The starting design is a 66-residue minibinder that lays two helices against serine acetyltransferase. All structures and effects on binding described here are computed by a model, not measured.

Target sequence: MRFFKQLKEDVDVIFDQDPAARSYVEVILTYAGLHAVWSHRLAHVFYRKKFFFIARVISQISRFFTGVEIHPGAKIGRRFFIDHGMGVVIGETCEIGDNVTIYQGVTLGGTGKEKGKRHPTLKNNVLVASGAKVLGAITIGEESKIGAGSVVLKDVPDYSTVVGIPGHVVMQNGKKIKRDLQHNKLPDPVDDCLEQLKGEIRSLKQALEEIREANANDDSNV

Starting design: SQEEVIERIAEFFASAYRIDERIDELAEEYEGDEEAEELIEDAYDNLAIGFFLGFLALLAQYFASP

A model of the two together, with the target as the first chain:
Amino acid sequence: MRFFKQLKEDVDVIFDQDPAARSYVEVILTYAGLHAVWSHRLAHVFYRKKFFFIARVISQISRFFTGVEIHPGAKIGRRFFIDHGMGVVIGETCEIGDNVTIYQGVTLGGTGKEKGKRHPTLKNNVLVASGAKVLGAITIGEESKIGAGSVVLKDVPDYSTVVGIPGHVVMQNGKKIKRDLQHNKLPDPVDDCLEQLKGEIRSLKQALEEIREANANDDSNV
Amino acid sequence: SQEEVIERIAEFFASAYRIDERIDELAEEYEGDEEAEELIEDAYDNLAIGFFLGFLALLAQYFASP
């Protein structure tokens, strides 16, 4: 019963996650997030068969009716729940595991100069809260949570909570991480000056190396 | 009538369920055979396409029924 099990799981996760859900008829007829997920599963079939135009048309019709934009190329696992959904954008090379939850206004986007994998990977049981931006070919580890409005530009370990702009880990494995309260070092003006000078020397060396590389007979620009 | 269309919807679902079961049985029988697994994935894909198209057609008949 794999096909019908998947469809049922997509509905069941809504009942598991949304206390406002009352009946199967209400969910199937009125939940835009479900419509977007089911439409995407169909579009993805056409995408795998290399019917790219049909896949894109299905995706755009779905976007028009649901406010959720999922590129047909996105690989999405079981029990994917989109709550509210308006303004969700999921890019072509996204890989989304099982039992992932995404709220309204979330972007899973590329940093888009490359061909190939350029969008995020979300492992199993990840939650991305409203308005968060997860950008680039980064991995969000399983069981991790991305706080509302966060901008995540780097890989996130498993079992981690990330907040802020830019996103930083504030909890891992259920333990709070005290990044902003690191008062174990008093400022030392001499050490600070030395570190600044070392930084300036490093920057100078990098600038000189870039000049040398730019002048080389390398055809990287031709 | 709408009641006749409801019966046709029920028959359509029952047929789709039997097809899904038959694909599952083949998937178990040929587990580990990479060539067969590819054909089985194609069968699930075709079931998905056929189910959505058939269900849409039956819904249209329901709402067009007196």

The binder's first helix meets the beginning of the target chain, where binder D20 and D24 hydrogen-bond to the backbone between M1 and F4. The second helix places L47, A48 and F51 against target F3, and I49 and F52 against a target helix bearing L42, V45 and F46. Nearby, binder E41, D42 and D45 form salt bridges with target R2, K49 and R48, respectively. This design is the current lead at the outset.

The first variant, Y44H/F51R/F52I, replaces three aromatic binder residues: Y44 lies against target R2, F51 against F3 and F4, and F52 against L42. Predicted affinity falls sharply, and the model cannot place the binder reliably. An arginine among the target's phenylalanines is a plausible cause, although its effect cannot be separated from the loss of the other rings.

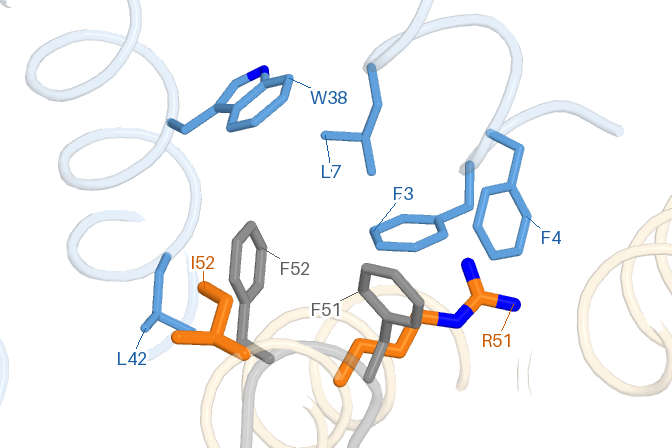
F51R and F52I on the earlier pose near target F3, F4, L7, W38 and L42, with old side chains gray, new ones orange and target residues blue. These views use one predicted model apiece and draw its polar contacts as dashes; the description keeps to bonds found in a majority of the models.

A48E puts a long, acidic side chain in place of an alanine that touches target F3. The variant is about as likely to bind as the current lead, by the model, and is not kept. The pose shifts, with E48 contacting target F3 and L42 and hydrogen-bonding to the L42 backbone. The interface apparently makes room for glutamate at no net gain.

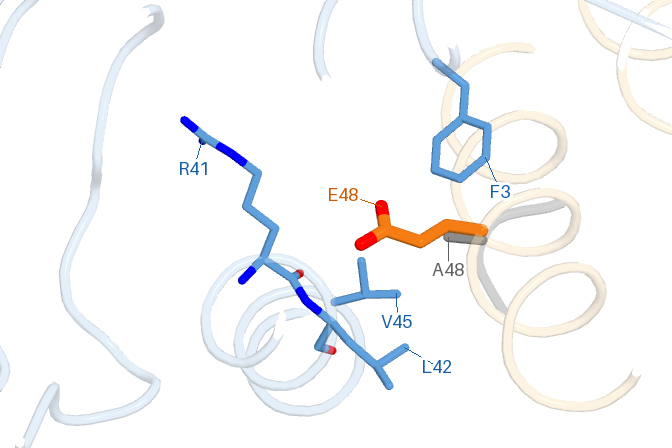
A48E near target F3, R41, L42 and V45, with the old binder overlaid on the new pose.

L47H changes the neighbouring leucine, which also rests on target F3. This mutation is expected to hurt. The histidine still touches F3, and binder N46 gains a hydrogen bond to target K49, but a polar ring is probably a poorer partner than leucine for a nonpolar phenyl group.

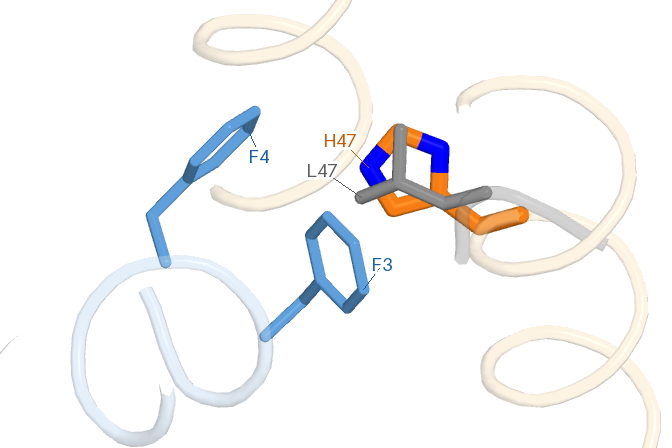
L47H beside target F3 and F4.

In A16Y/D45Y/L47E, the replaced residues are A16, next to target F4; D45, which lies along target V45 and K49 and pairs with R48; and L47, on target F3. The variant is predicted to bind far more weakly, with no dependable binding geometry. Crowding at position 16, a lost salt bridge and a charge beside target F3 could each contribute.

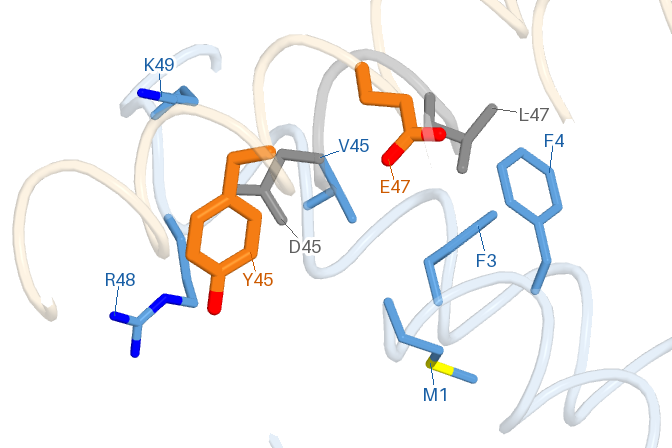
D45Y and L47E with target M1, F3, F4, V45, R48 and K49.

D20V/I49F/F52V alters both helices. Binder D20 touches target M1, F3 and F4 and hydrogen-bonds to the backbone from R2 to F4, while I49 meets target V45 and F46, and F52 meets L42. By the model, binding becomes much less likely. No trustworthy pose emerges to show why. Valine cannot make the aspartate's side-chain hydrogen bonds, but the two changes in hydrophobic size may matter too.

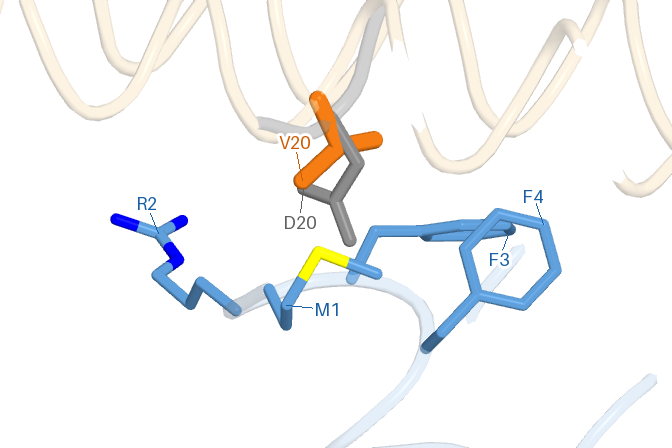
D20V on the earlier pose, with target M1, R2, F3 and F4.

D45Q substitutes a neutral amide for the aspartate that bridges to target R48 and contacts V45 and K49. Predicted affinity falls. Q45 retains the packing and hydrogen-bonds to target K49, as does binder N46. Binder E41 picks up a salt bridge to R48, while D42 loses its own to K49. The rearranged network seems not to make up for removing a negative charge from this basic patch.

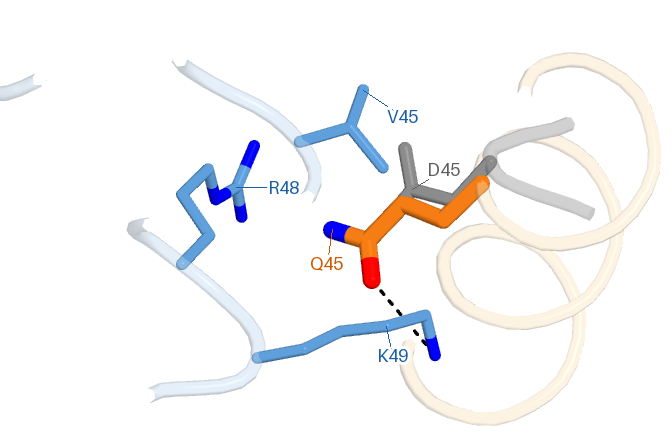
D45Q with target V45, R48 and K49.

Y17I/E41Y/Y44D replaces a tyrosine lying over target M1 and F4, together with two partners of target R2, the salt-bridging E41 and the adjacent ring of Y44. The combination is expected to hurt badly, and the binder's position becomes uncertain. Disrupting the surroundings of R2 may be responsible, but no single mutation can be blamed.

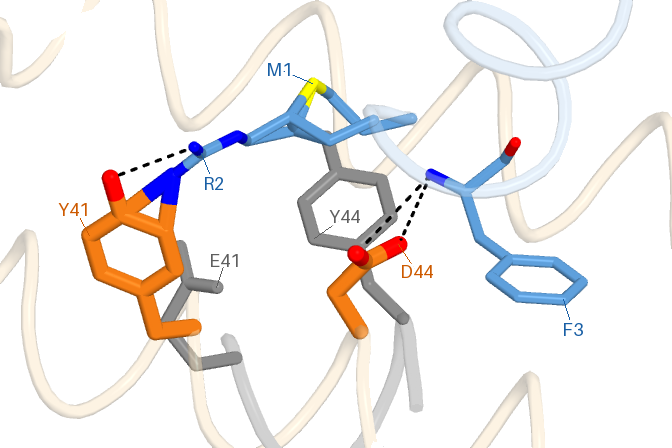
Y44D and E41Y near target M1, R2 and F3.

I6L exchanges isomers at a first-helix position that has no persistent contact with the target. Predicted affinity is essentially unchanged, as seems reasonable for a conservative swap outside the present interface. The current lead keeps its isoleucine.

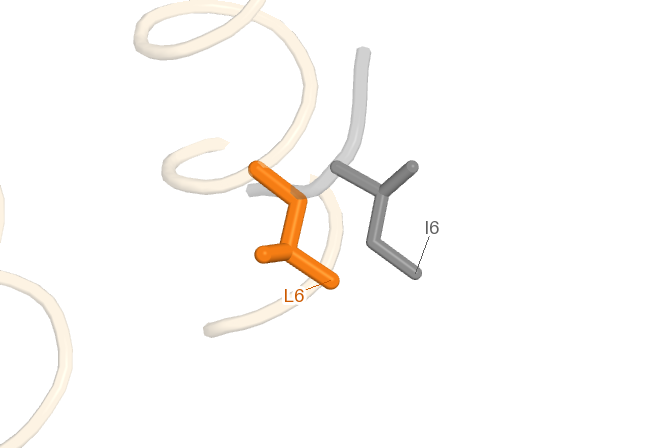
I6L, with no target residue close enough to be drawn.

Y17E turns the tyrosine over target M1 and F4 into an acid. The model rates the variant about as likely to bind as the current lead, and it is not adopted. E17 touches the same residues, and a hydrogen bond appears between binder N46 and target K49. The methylene groups of glutamate may supply enough surface, suggesting that an aromatic ring is dispensable here.

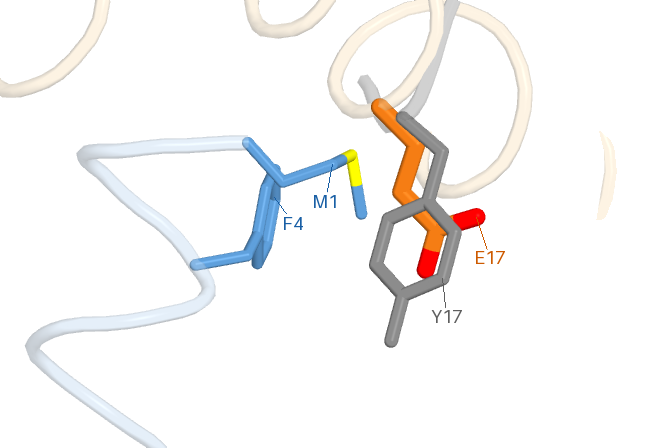
Y17E beside target M1 and F4.

D20I changes only the aspartate that hydrogen-bonds to the backbone of target R2, F3 and F4. Predicted affinity drops steeply, and the model finds no convincing placement. These target residues begin a helix, where backbone NH groups lack their usual partners. Aspartate probably caps them and complements the helix's partial positive charge, and isoleucine can do neither.

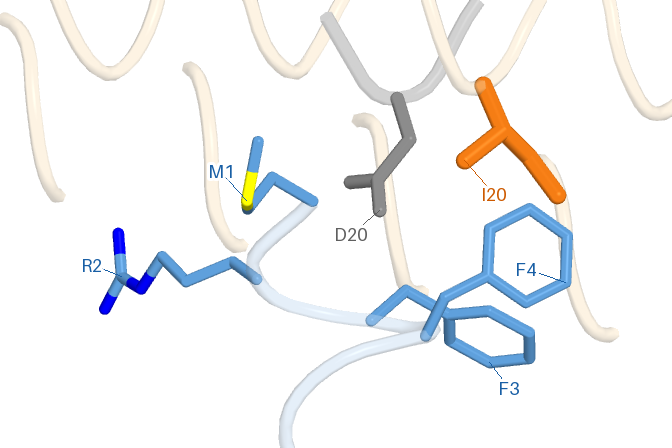
D20I with target M1, R2, F3 and F4.

A16S adds a hydroxyl to the alanine beside target F4. The variant is predicted to bind more tightly and becomes the current lead. S16 remains against F4, and binder F52 now also reaches target F3. The serine shows no new hydrogen bond to the target, so the contacts do not fully explain the gain; a subtle improvement in seating is one possibility.

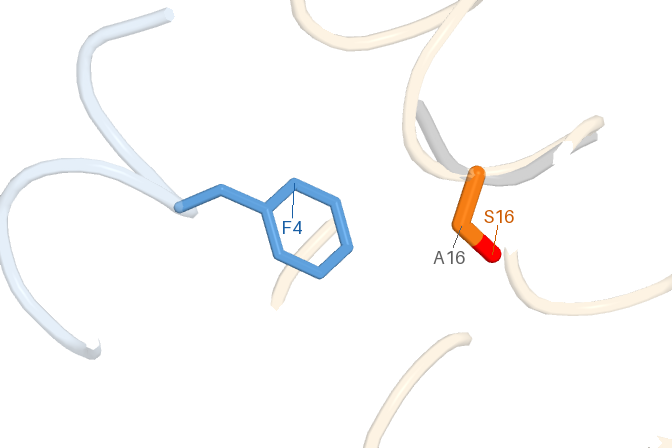
A16S beside target F4, with the old binder overlaid on the new pose.

On this background, D20E lengthens by one methylene the acid that touches target M1 and holds the backbone of F3 and F4. Binding is predicted to be far weaker. E20 still hydrogen-bonds to the target backbone, now at F3, F4 and K5, but its neighbours rearrange. Binder Y17 and E21 lose target M1, and D24 gives up its hydrogen bond to M1 and forms a salt bridge with R2, while binder E41 bonds to the M1 backbone instead. The site appears to need the short reach of aspartate, with charge alone being insufficient.

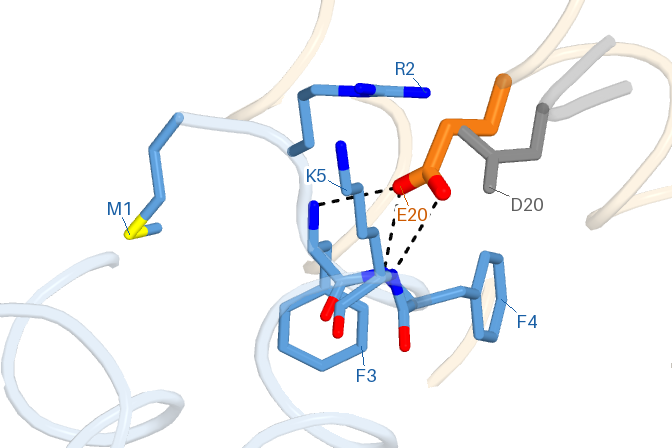
D20E with target M1, R2, F3, F4 and K5.

A48E is next tested alongside S16, again replacing the alanine against target F3. Predicted affinity holds about level, leaving the current lead in place. E48 contacts target F3, R41 and V45 and hydrogen-bonds to the L42 backbone, and binder I49 gains contact with L42. The added packing may be offset by the cost of partly burying a carboxylate.

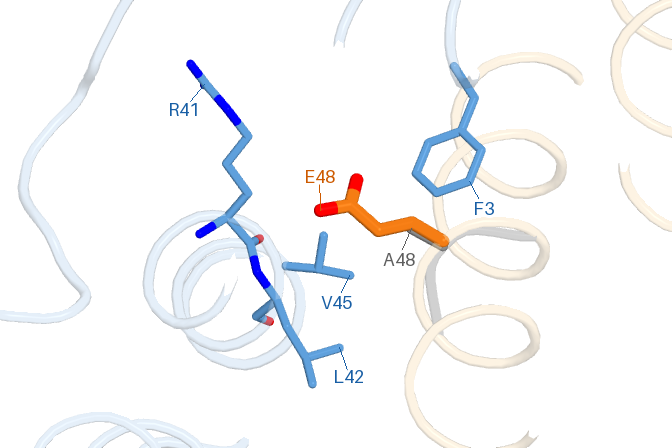
A48E among target F3, R41, L42 and V45.

F52E puts an acid in place of the ring that now sits among target F3, W38 and L42. The model finds this variant much less likely to bind and gives it no reliable pose. The likely reason is that glutamate removes a broad hydrophobic surface and brings a charge into a nonpolar cluster.

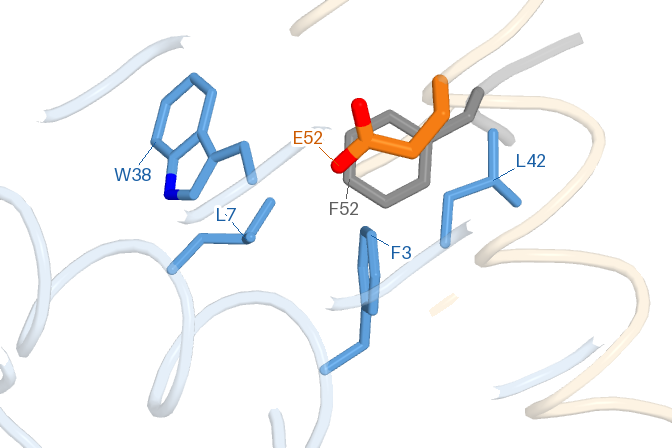
F52E with target F3, L7, W38 and L42.

D24I replaces the aspartate that touches target M1 and hydrogen-bonds to the backbone of M1 and R2. A large fall in predicted affinity follows, and the arrangement of the complex is left unresolved. Isoleucine offers no side-chain hydrogen-bond acceptor, so the result suggests that binder D24 shares with D20 the job of anchoring this stretch of backbone.

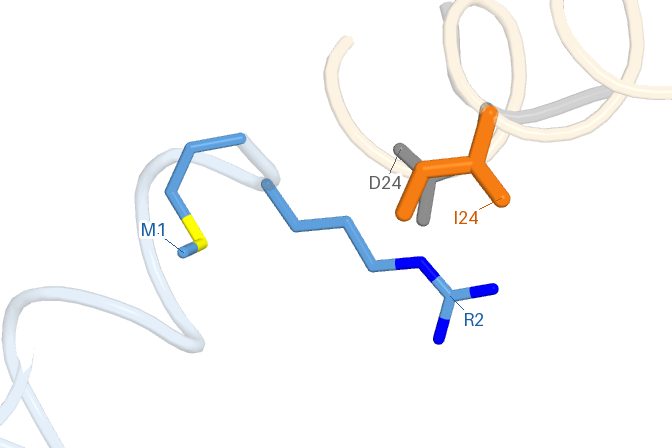
D24I beside target M1 and R2.

D20L exchanges the aspartate at target M1, F3 and F4 for a nonpolar residue of similar shape. The mutation is expected to hurt severely, and no credible pose results. Leucine lacks the β-branching of isoleucine and suits helices well, so loss of the precisely placed carboxylate is the simplest explanation for all the results at this position.

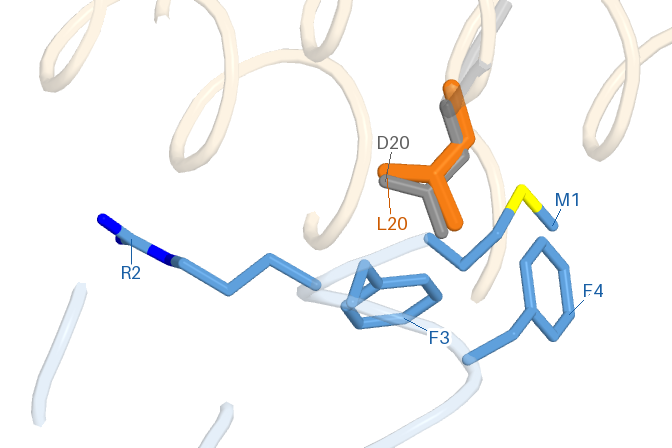
D20L on the earlier pose, with target M1, R2, F3 and F4.

E21Q/A48E/F63Y combines mutations at binder E21, which touches target M1; A48, which touches target F3; and F63, which has no consistent target contact. Predicted affinity rises, and all three are carried into the current lead. The binder shifts its pose. Q21 stays on M1, E48 lies against target F3 and V45, and Y63 hydrogen-bonds to the backbone of target L29. Binder I6 also reaches L29 and F13 meets target I28 and W38, while the salt bridge from binder D42 to target K49 is lost. The tyrosine hydroxyl may help secure this wider footprint. However, A48E was neutral alone and the other two are never tested separately, so the gain belongs to the combination.

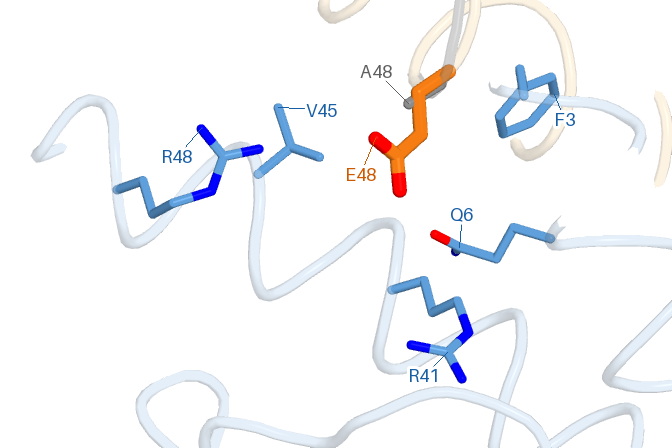
A48E near target F3, Q6, R41, V45 and R48, with the old binder overlaid on the new pose.

L56F enlarges a second-helix leucine that only grazes target S39 and L42. This mutation is expected to help, and it is retained. F56 lies against target H35, W38 and S39. Its larger, flat side chain probably fills space that leucine left open and gives the target's histidine and tryptophan an aromatic partner.

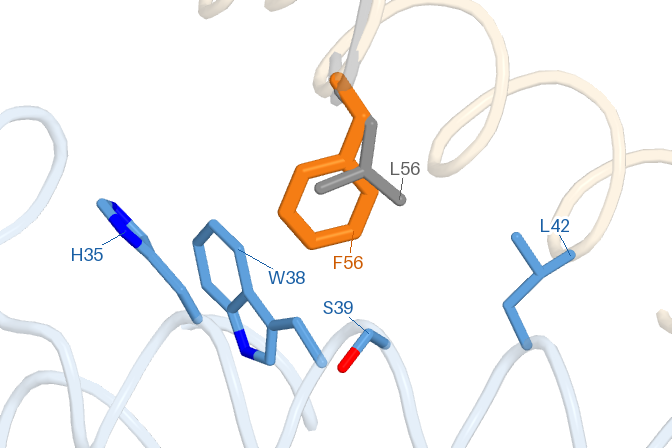
L56F with target H35, W38, S39 and L42.

The best design overall is this last variant, which carries A16S/E21Q/A48E/L56F/F63Y. By the model, it is far more likely to bind than the starting design, and its interface is predicted with confidence.

Final design: SQEEVIERIAEFFASSYRIDQRIDELAEEYEGDEEAEELIEDAYDNLEIGFFLGFFALLAQYYASP

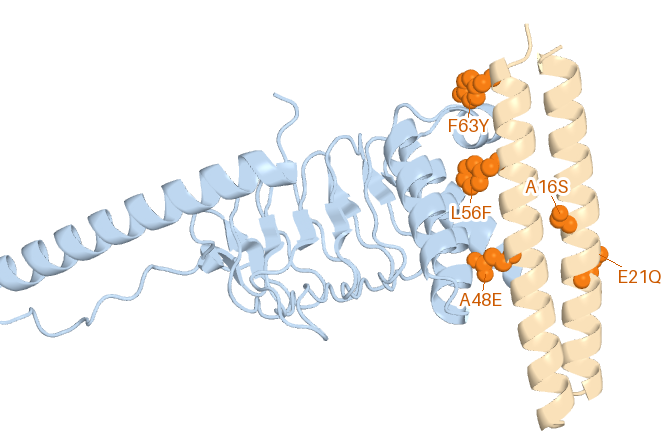
The final complex, with the target pale blue, the binder pale orange and side chains that differ from the start shown as orange spheres.

For this target, the predictions favor a binder that grips the exposed backbone from M1 to F4 with aspartates at binder positions 20 and 24. Nonpolar replacements are best avoided at both, as is the longer glutamate at 20. They also favor an acid at binder position 45, facing target R48 and K49, over a neutral amide. Serine is preferred to alanine at position 16, beside target F4, whereas positions 17 and 48 tolerate glutamate.

The rest of the modelled interface is mostly hydrophobic. Binder L47, F51 and F52 surround target F3, and I49 and F52 cover target L42; histidine at 47 or an acid at 52 lowers predicted affinity. With that core intact, the predictions favor extending the interface through a phenylalanine at binder position 56 against target H35 and W38 and, as part of a set with Q21 and E48, a tyrosine at 63 that reaches the backbone of target L29.